# Mutating a minibinder against a metallo-beta-lactamase domain

The target is a metallo-beta-lactamase domain-containing protein from Bacillota.

Target sequence: MIVRFIQHSGVLIEFEDKTLLFDYWKGKLTIPLEKPLYIFISHRHSDHYTKEVLDFDGIVIADQGVNLPLDPMHHPVVPGDTIQIDDVLISVFGSTDEGVSFLVETNQRKIFHAGDLNLWHWKDESTMDEIEEARIRFENELRLIPDSPLDLAMFPVDPRLGGDFDEGARIFTLKTKPAYFLPLHFSGNAQKVQTFADWIASTATILLRSDQGVTTFEIK

Starting binder: MLPNPDNRITYIMVDPSYPALKARAERLVRRHARFPGVEIELVIQERPARRDPSGTEYVATIIVTR

Predicted structure:
Amino acid sequence: MIVRFIQHSGVLIEFEDKTLLFDYWKGKLTIPLEKPLYIFISHRHSDHYTKEVLDFDGIVIADQGVNLPLDPMHHPVVPGDTIQIDDVLISVFGSTDEGVSFLVETNQRKIFHAGDLNLWHWKDESTMDEIEEARIRFENELRLIPDSPLDLAMFPVDPRLGGDFDEGARIFTLKTKPAYFLPLHFSGNAQKVQTFADWIASTATILLRSDQGVTTFEIK
Amino acid sequence: MLPNPDNRITYIMVDPSYPALKARAERLVRRHARFPGVEIELVIQERPARRDPSGTEYVATIIVTR
């Protein structure tokens, strides 16, 4: 499969027979017209969704809060839902912010896109009670996600959190043991993602360096 | 739009509230019933809740065939 990092949390994944598009809102995008397209929208925020994707003639799976127009190709979802469309199995989980996260199983691959699921503890700005509440909320969502190994985890690594900004990503990596990890949501702080890269180098997980300006990854 | 791969879609919904689950499942059925040539199967079952073994949850399975 080919993984293309677009921008922020936007990712295109190409298989020989289909294309997956996650959380596209802007950036250069080339969609193969001869393949079925599956569009995933974790939530309605303008940095994860643009109405333009509804004109791409794809199958749309989106958090119910996106308020998709009535269409046979549109599938609003909530946490706990599972959808099977031909050889594409979609399991929907929650978030610690807004919306949903997606586990997609197709072509013998297990692919997870977190949307905004993360440990948003803001340790430098929060009380101990607020940090503990954030931890409890994150652990409650993670408990529902299977422990089975992933092929690809697409998950936030956001240095704006300050101290221990990658704690959510570390916990998720240890839980799901992905073969590959693609960092999302690092904004203009891409250089600080190196802290997470140094930690993950001690694991069996391979980091896809979207933080260093690499946009295309071939995974065999 | 390519006319293929939506020949069969399976939805699985889970809720601890039977009335809430039924209402959501029936809305999904009505949404698909607006389109011609669609066959829809709906089955609602109960099971022990995955988070609370002493509790109950309901599972709606909806199969849409074109």

Every structure and outcome here is a model's prediction, not an experimental measurement.

Round 1. What does R24G do in the binder's first helix? Prediction: it makes a poorer binder. R24 packs against the target's V78 and forms a salt bridge with its D81, whereas the glycine variant has no reliable pose. Glycine can supply neither contact and may also loosen the helix.

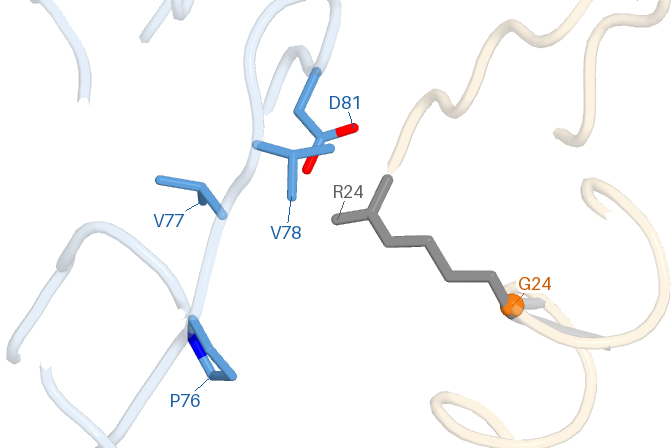
R24G overlaid on the earlier pose near V78 and D81, with the old side chain in gray, the new residue in orange and target residues in blue. Here and below, any dashes link polar atoms that lie close in one sampled model; the description keeps to bonds found in a majority of the models.

Round 2. How do L2F, R24L, R31K and R51I fare together? Prediction: they underperform the starting design in silico. The three arginines rest against the target's V78 (R24), L70 and P76 (R31), and L144 (R51), while L2 has no stable contact. The variant cannot be placed confidently. Losing R24's salt bridge is a plausible cause, though any of the mutations could contribute.

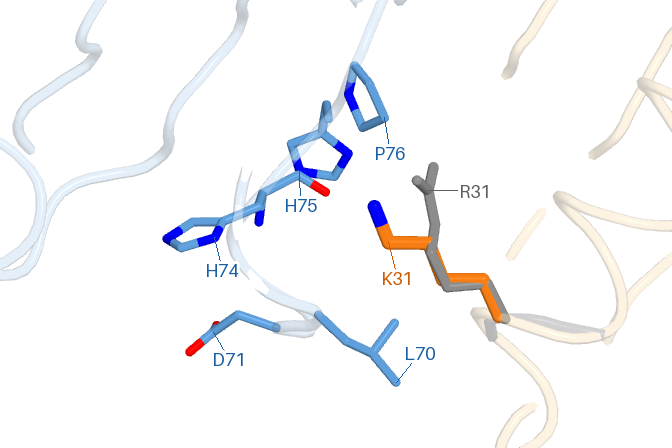
R31K overlaid on the earlier pose, near the target's L70 and P76.

Round 3. What about I9R, M13N, F35Y and R66K? Prediction: the set is deleterious, and no dependable pose emerges. In the starting design, I9 lies against the target's I85, M13 grazes D81, F35 meets D71 and P72, and R66 hydrogen bonds to the P72 backbone. A charge at position 9 may suit its hydrophobic neighbor poorly.

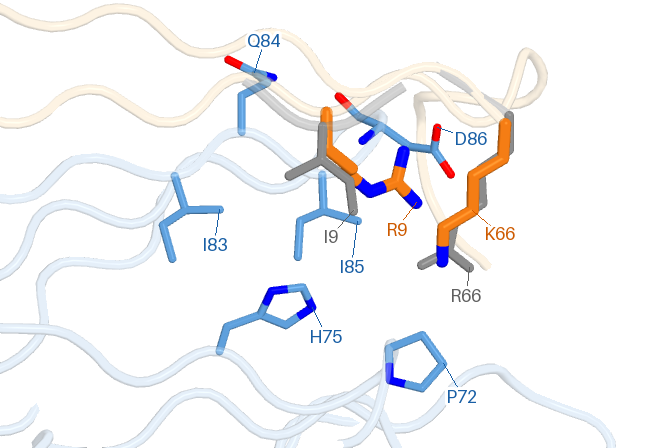
I9R and R66K overlaid on the earlier pose, with the target's I85 and P72.

Round 4. How does the binder respond to I12V, R24M, R31M and H32D? Prediction: affinity is expected to fall. I12 pairs with the target's T82 through its backbone, which valine could also do. The other mutations remove the salt bridge to the target's D81 and make the helix more negative beside an acidic surface. That may matter more, but the variant's pose is too uncertain to tell.

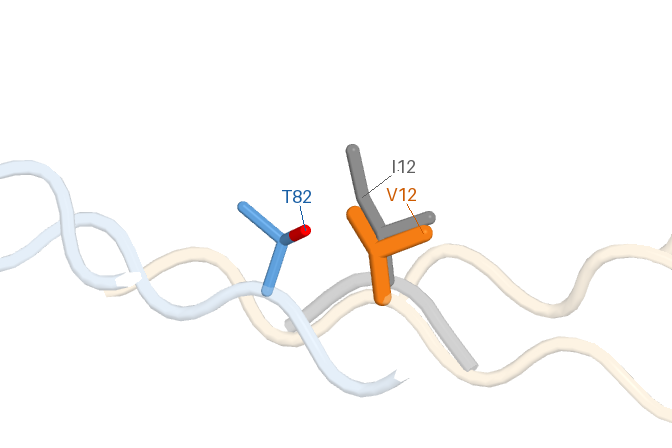
I12V overlaid on the earlier pose, beside the target's T82.

Round 5. What happens with R31V alone? Prediction: it is a better binder and becomes the running best. Arginine lies along the target's L70 and P76, whereas valine settles against P72. The binder's H32 also gains contact with that proline, while its R34 leaves L70. A compact hydrophobic side chain seems to let the helix sit more snugly on this target loop.

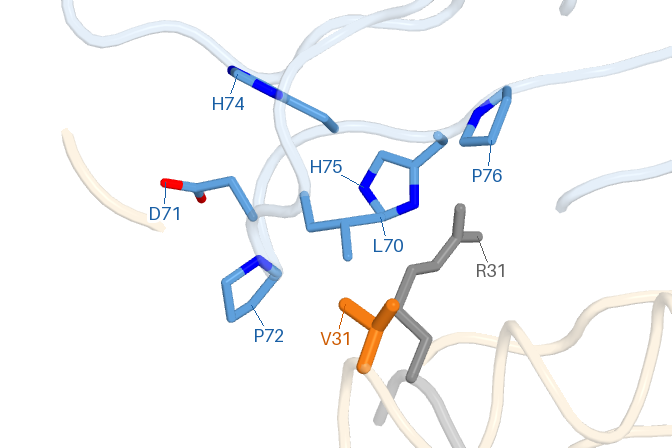
R31V among the target's L70, P72 and P76.

Round 6. What comes of adding L28R and F35W? Prediction: the pair outperforms the running best by a wide margin in silico, and both are carried forward. L28 has no lasting contact, but arginine hydrogen bonds to the backbone of the target's D71 and H74. Tryptophan keeps phenylalanine's contact with P72, and the binder's R8 gains a backbone bond to the target's D86. Arginine's reach and hydrogen bond donors offer an explanation, though this round cannot divide the credit.

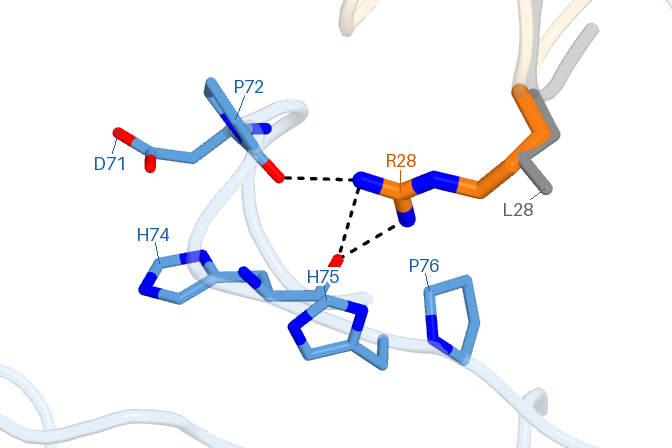
L28R beside the target's D71 and H74.

Round 7. Where do M1R, V14P, P19D and A49G take the design? Prediction: they are beneficial, giving a new running best. M1 brushes the target's D57, and R1 also skims L33, E34 and K35. P14 keeps valine's packing on the target's G80 but loses a backbone hydrogen bond to D81, and the binder's I12 stops packing on T82. Positions 19 and 49 have no stable contact before or after. These contacts do not explain the gain.

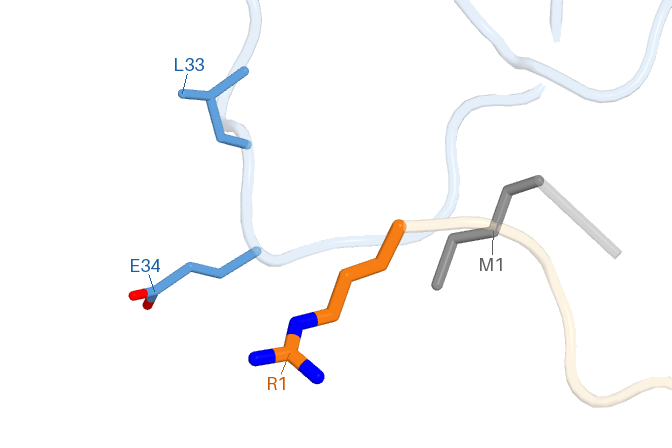
M1R near the target's L33 and E34, with the old binder overlaid on the new pose.

Round 8. What is the effect of H32A? Prediction: it is neutral, so the running best stands. Alanine gives up histidine's packing on the target's P72. The binder's R34 now contacts that proline and bonds to the L70 backbone, while R28 trades its backbone partner D71 for P72. These neighbors may compensate.

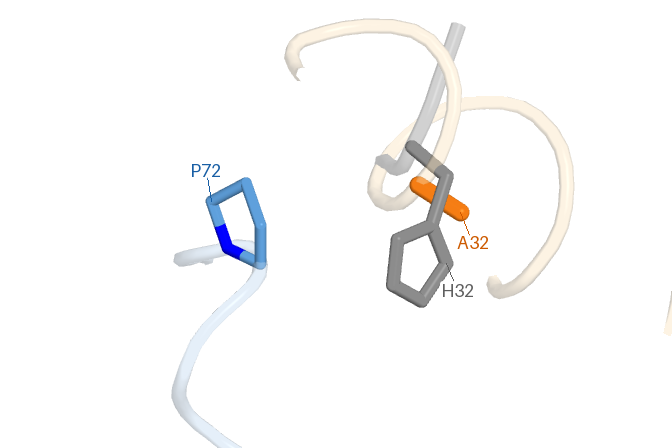
H32A next to the target's P72.

Round 9. How do R1F and Y11L perform? Prediction: the result is a much poorer binder, without a trustworthy pose. R1 only skims the target, but Y11 hydrogen bonds to the target's H75 and packs on I83. Leucine has neither the hydroxyl nor the ring, making Y11L the likelier cause.

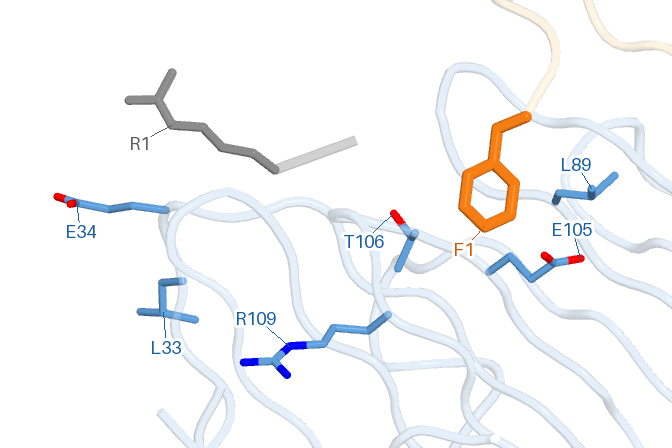
R1F overlaid on the earlier pose, with target residues including L33 and E34.

Round 10. And L2I, R8Q, Y11H and R24M? Prediction: they are expected to reduce affinity sharply, and the binder's placement becomes uncertain. L2's contacts are slight, and R8 binds the target's D86 through backbone atoms that glutamine retains. Suspicion falls on the shorter histidine, which may not bridge the target's H75 and I83, and on methionine, which cannot form a salt bridge with D81.

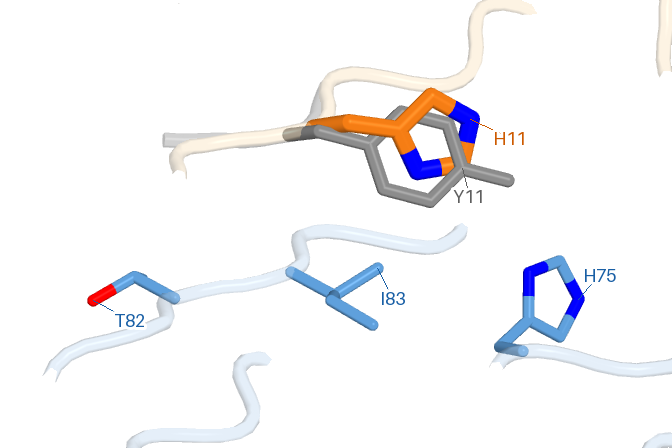
Y11H overlaid on the earlier pose, near the target's H75 and I83.

Round 11. What do N7G and E39R change? Prediction: the design performs about the same, and neither is kept. The hydrogen bonds from the binder's N7 and R8 to the target's D86 disappear, and the binder's D6 comes near that like-charged residue. Position 39 makes no regular contact either way. This end of the strand pairing appears forgiving.

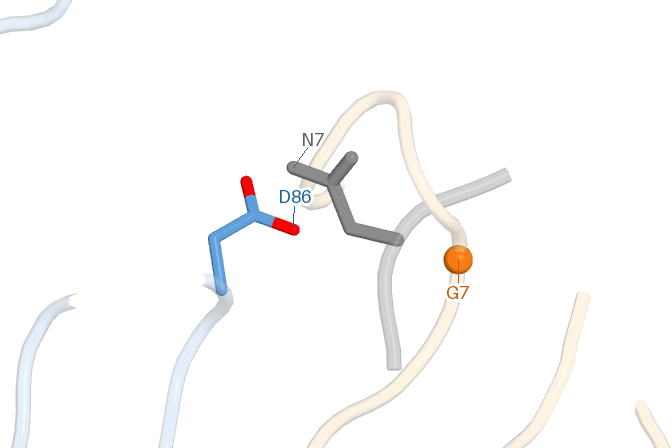
N7G beside the target's D86.

Round 12. What does R28D do by itself? Prediction: it is strongly deleterious. Arginine's bonds to the backbone of the target's D71 and H74 vanish, and aspartate finds no stable partner. A new bond from the binder's R24 to the target's P76 backbone does not make up for it. This points to a need for a long hydrogen bond donor at 28, and a negative charge near D71 may add to the cost.

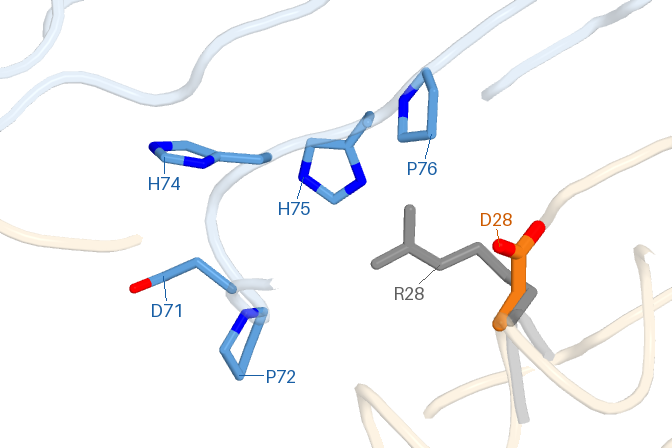
R28D near the target's D71 and H74.

Round 13. How about R1E, P14Q, V31A and R50A? Prediction: this variant underperforms the running best in silico. In the running best, V31 touches the target's L70, D71 and P72, but alanine reaches only L70. Positions 1 and 50 lose faint contacts. Q14 keeps the target's G80 and bonds to the P79 backbone, while the binder's R27 and R34 pick up L70. Reduced packing at 31 may outweigh these additions, though it is not isolated.

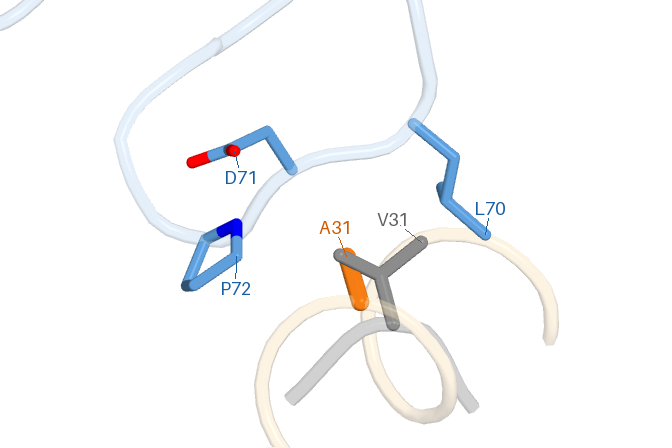
V31A with the target's L70, D71 and P72.

Round 14. What follows from Y11F, P14R, R24H and R28V? Prediction: a far poorer binder, with no convincing pose. Phenylalanine lacks the hydroxyl for the target's H75, histidine is an unlikely salt bridge partner for D81, and valine's side chain cannot bond to the D71 and H74 backbone. P14's contact with the target's G80 is also at stake. No single loss can be blamed.

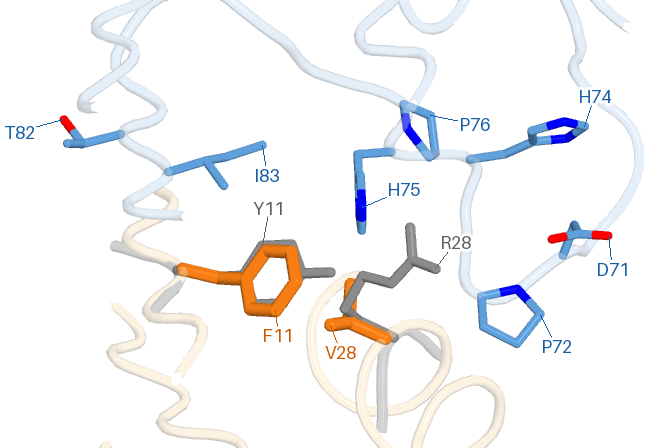
Y11F and R28V, with the target's H75, I83, D71 and H74.

Round 15. How do I9E, Y11I, P14H and R24I turn out? Prediction: a large drop in affinity is expected, and the pose is unresolved. The original residues contact the target's I85, H75 and I83, G80, and V78 and D81, respectively. Putting a charge against I85 while removing polar bonds to H75 and D81 probably mismatches this surface in several places.

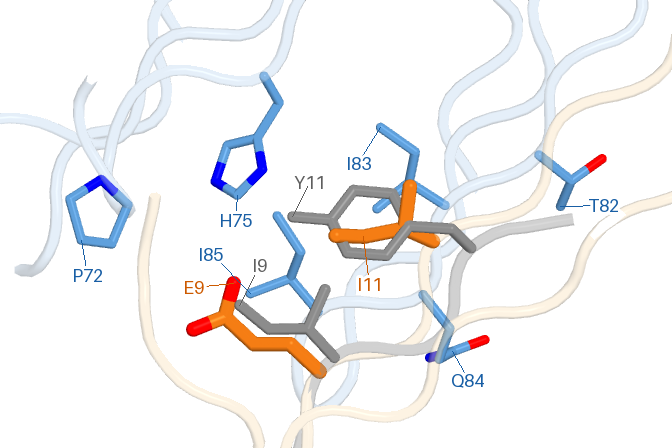
I9E and Y11I overlaid on the earlier pose, near the target's I85, I83 and H75.

Round 16. What about S17D in a loop and I63T in the third strand? Prediction: they are neutral and are not carried forward. Neither position consistently touches the target before or after, which fits the outcome. The binder's P5 gains contact with the target's I59, to no evident benefit.

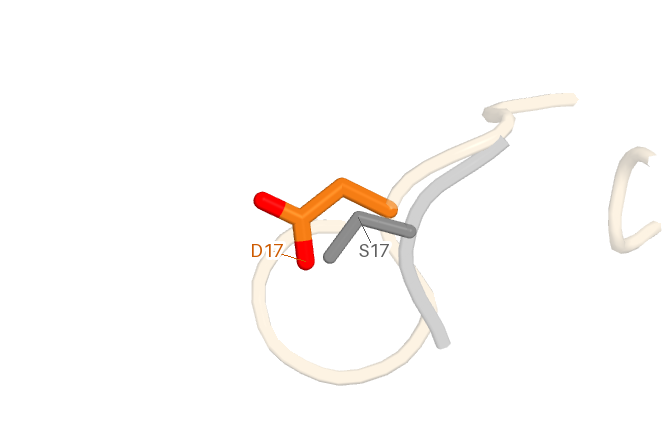
S17D, with no target residue close enough to be drawn.

Round 17. What is the result of R1M, R28I, V31R and R50A? Prediction: they heavily underperform the running best in silico. I28 loses the backbone bonds to the target's D71 and H74. R31 touches only L70, H32 leaves P72, and positions 1 and 50 lose their light contacts. The binder's P5 gains the target's I59 and R24 gains P76, but the weakened hold on the loop around P72 likely dominates, consistent with rounds 5 and 12.

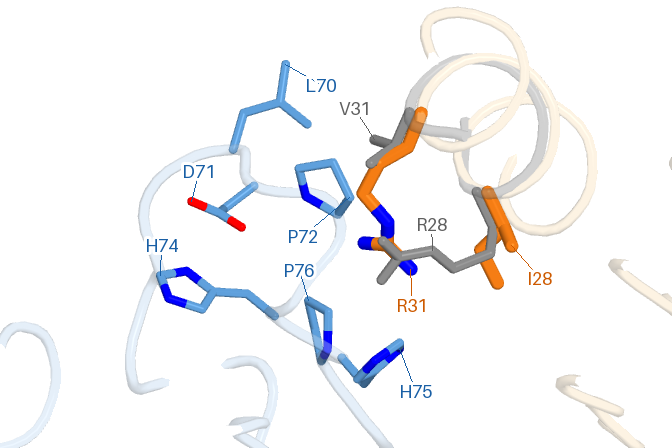
V31R and R28I beside the target's L70, D71, P72 and H74.

Round 18. What does N7G do alone? Prediction: affinity is expected to stay about the same, so the running best stands. Glycine loses asparagine's hydrogen bond to the target's D86. As round 11 suggests, that bond seems dispensable.

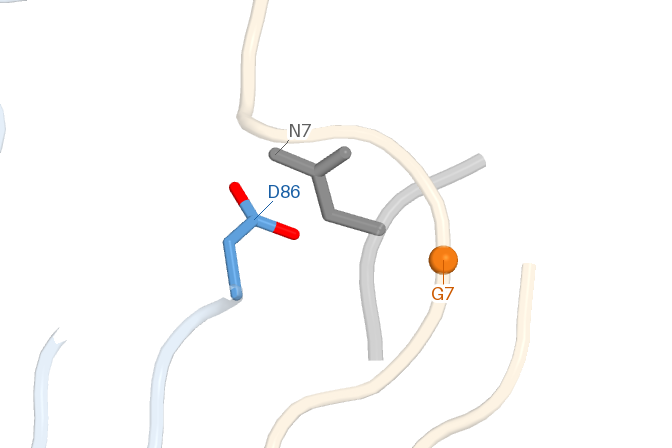
N7G near the target's D86.

The overall best is the design from round 7, a far better predicted binder than the start, with a confidently modelled interface. It carries M1R, V14P, P19D, L28R, R31V, F35W and A49G.

Final binder: RLPNPDNRITYIMPDPSYDALKARAERRVRVHARWPGVEIELVIQERPGRRDPSGTEYVATIIVTR

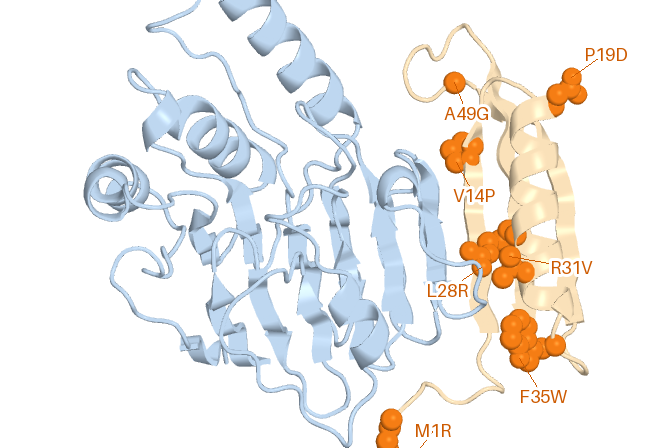
The final complex, with the target in pale blue, the binder in pale orange and side chains that differ from the start as orange spheres.

So what does this target want? The predictions favor a binder strand whose backbone, at positions 8, 10 and 12, pairs with the target's D86, Q84 and T82. They also favor a hydrophobic side chain at binder position 9, against the target's I85, and tyrosine at 11, serving both H75 and I83. Every replacement at those two positions fares worse, though always alongside other mutations.

On the binder's helix, the clearest predicted preferences are two arginines: R24 for the target's V78 and D81, and R28 for the backbone of D71 and H74. Valine at 31 suits the target's L70, D71 and P72. Tryptophan at 35 also covers P72, and R51 meets E141 and L144, although neither is tested alone.

Binder positions 7, 17, 32, 39 and 63 tolerate the changes tried. The predictions argue against replacing R24 or R28, especially putting an acid at 28, and against returning arginine to 31. Less directly, they disfavor a charge at 9 and the loss of Y11.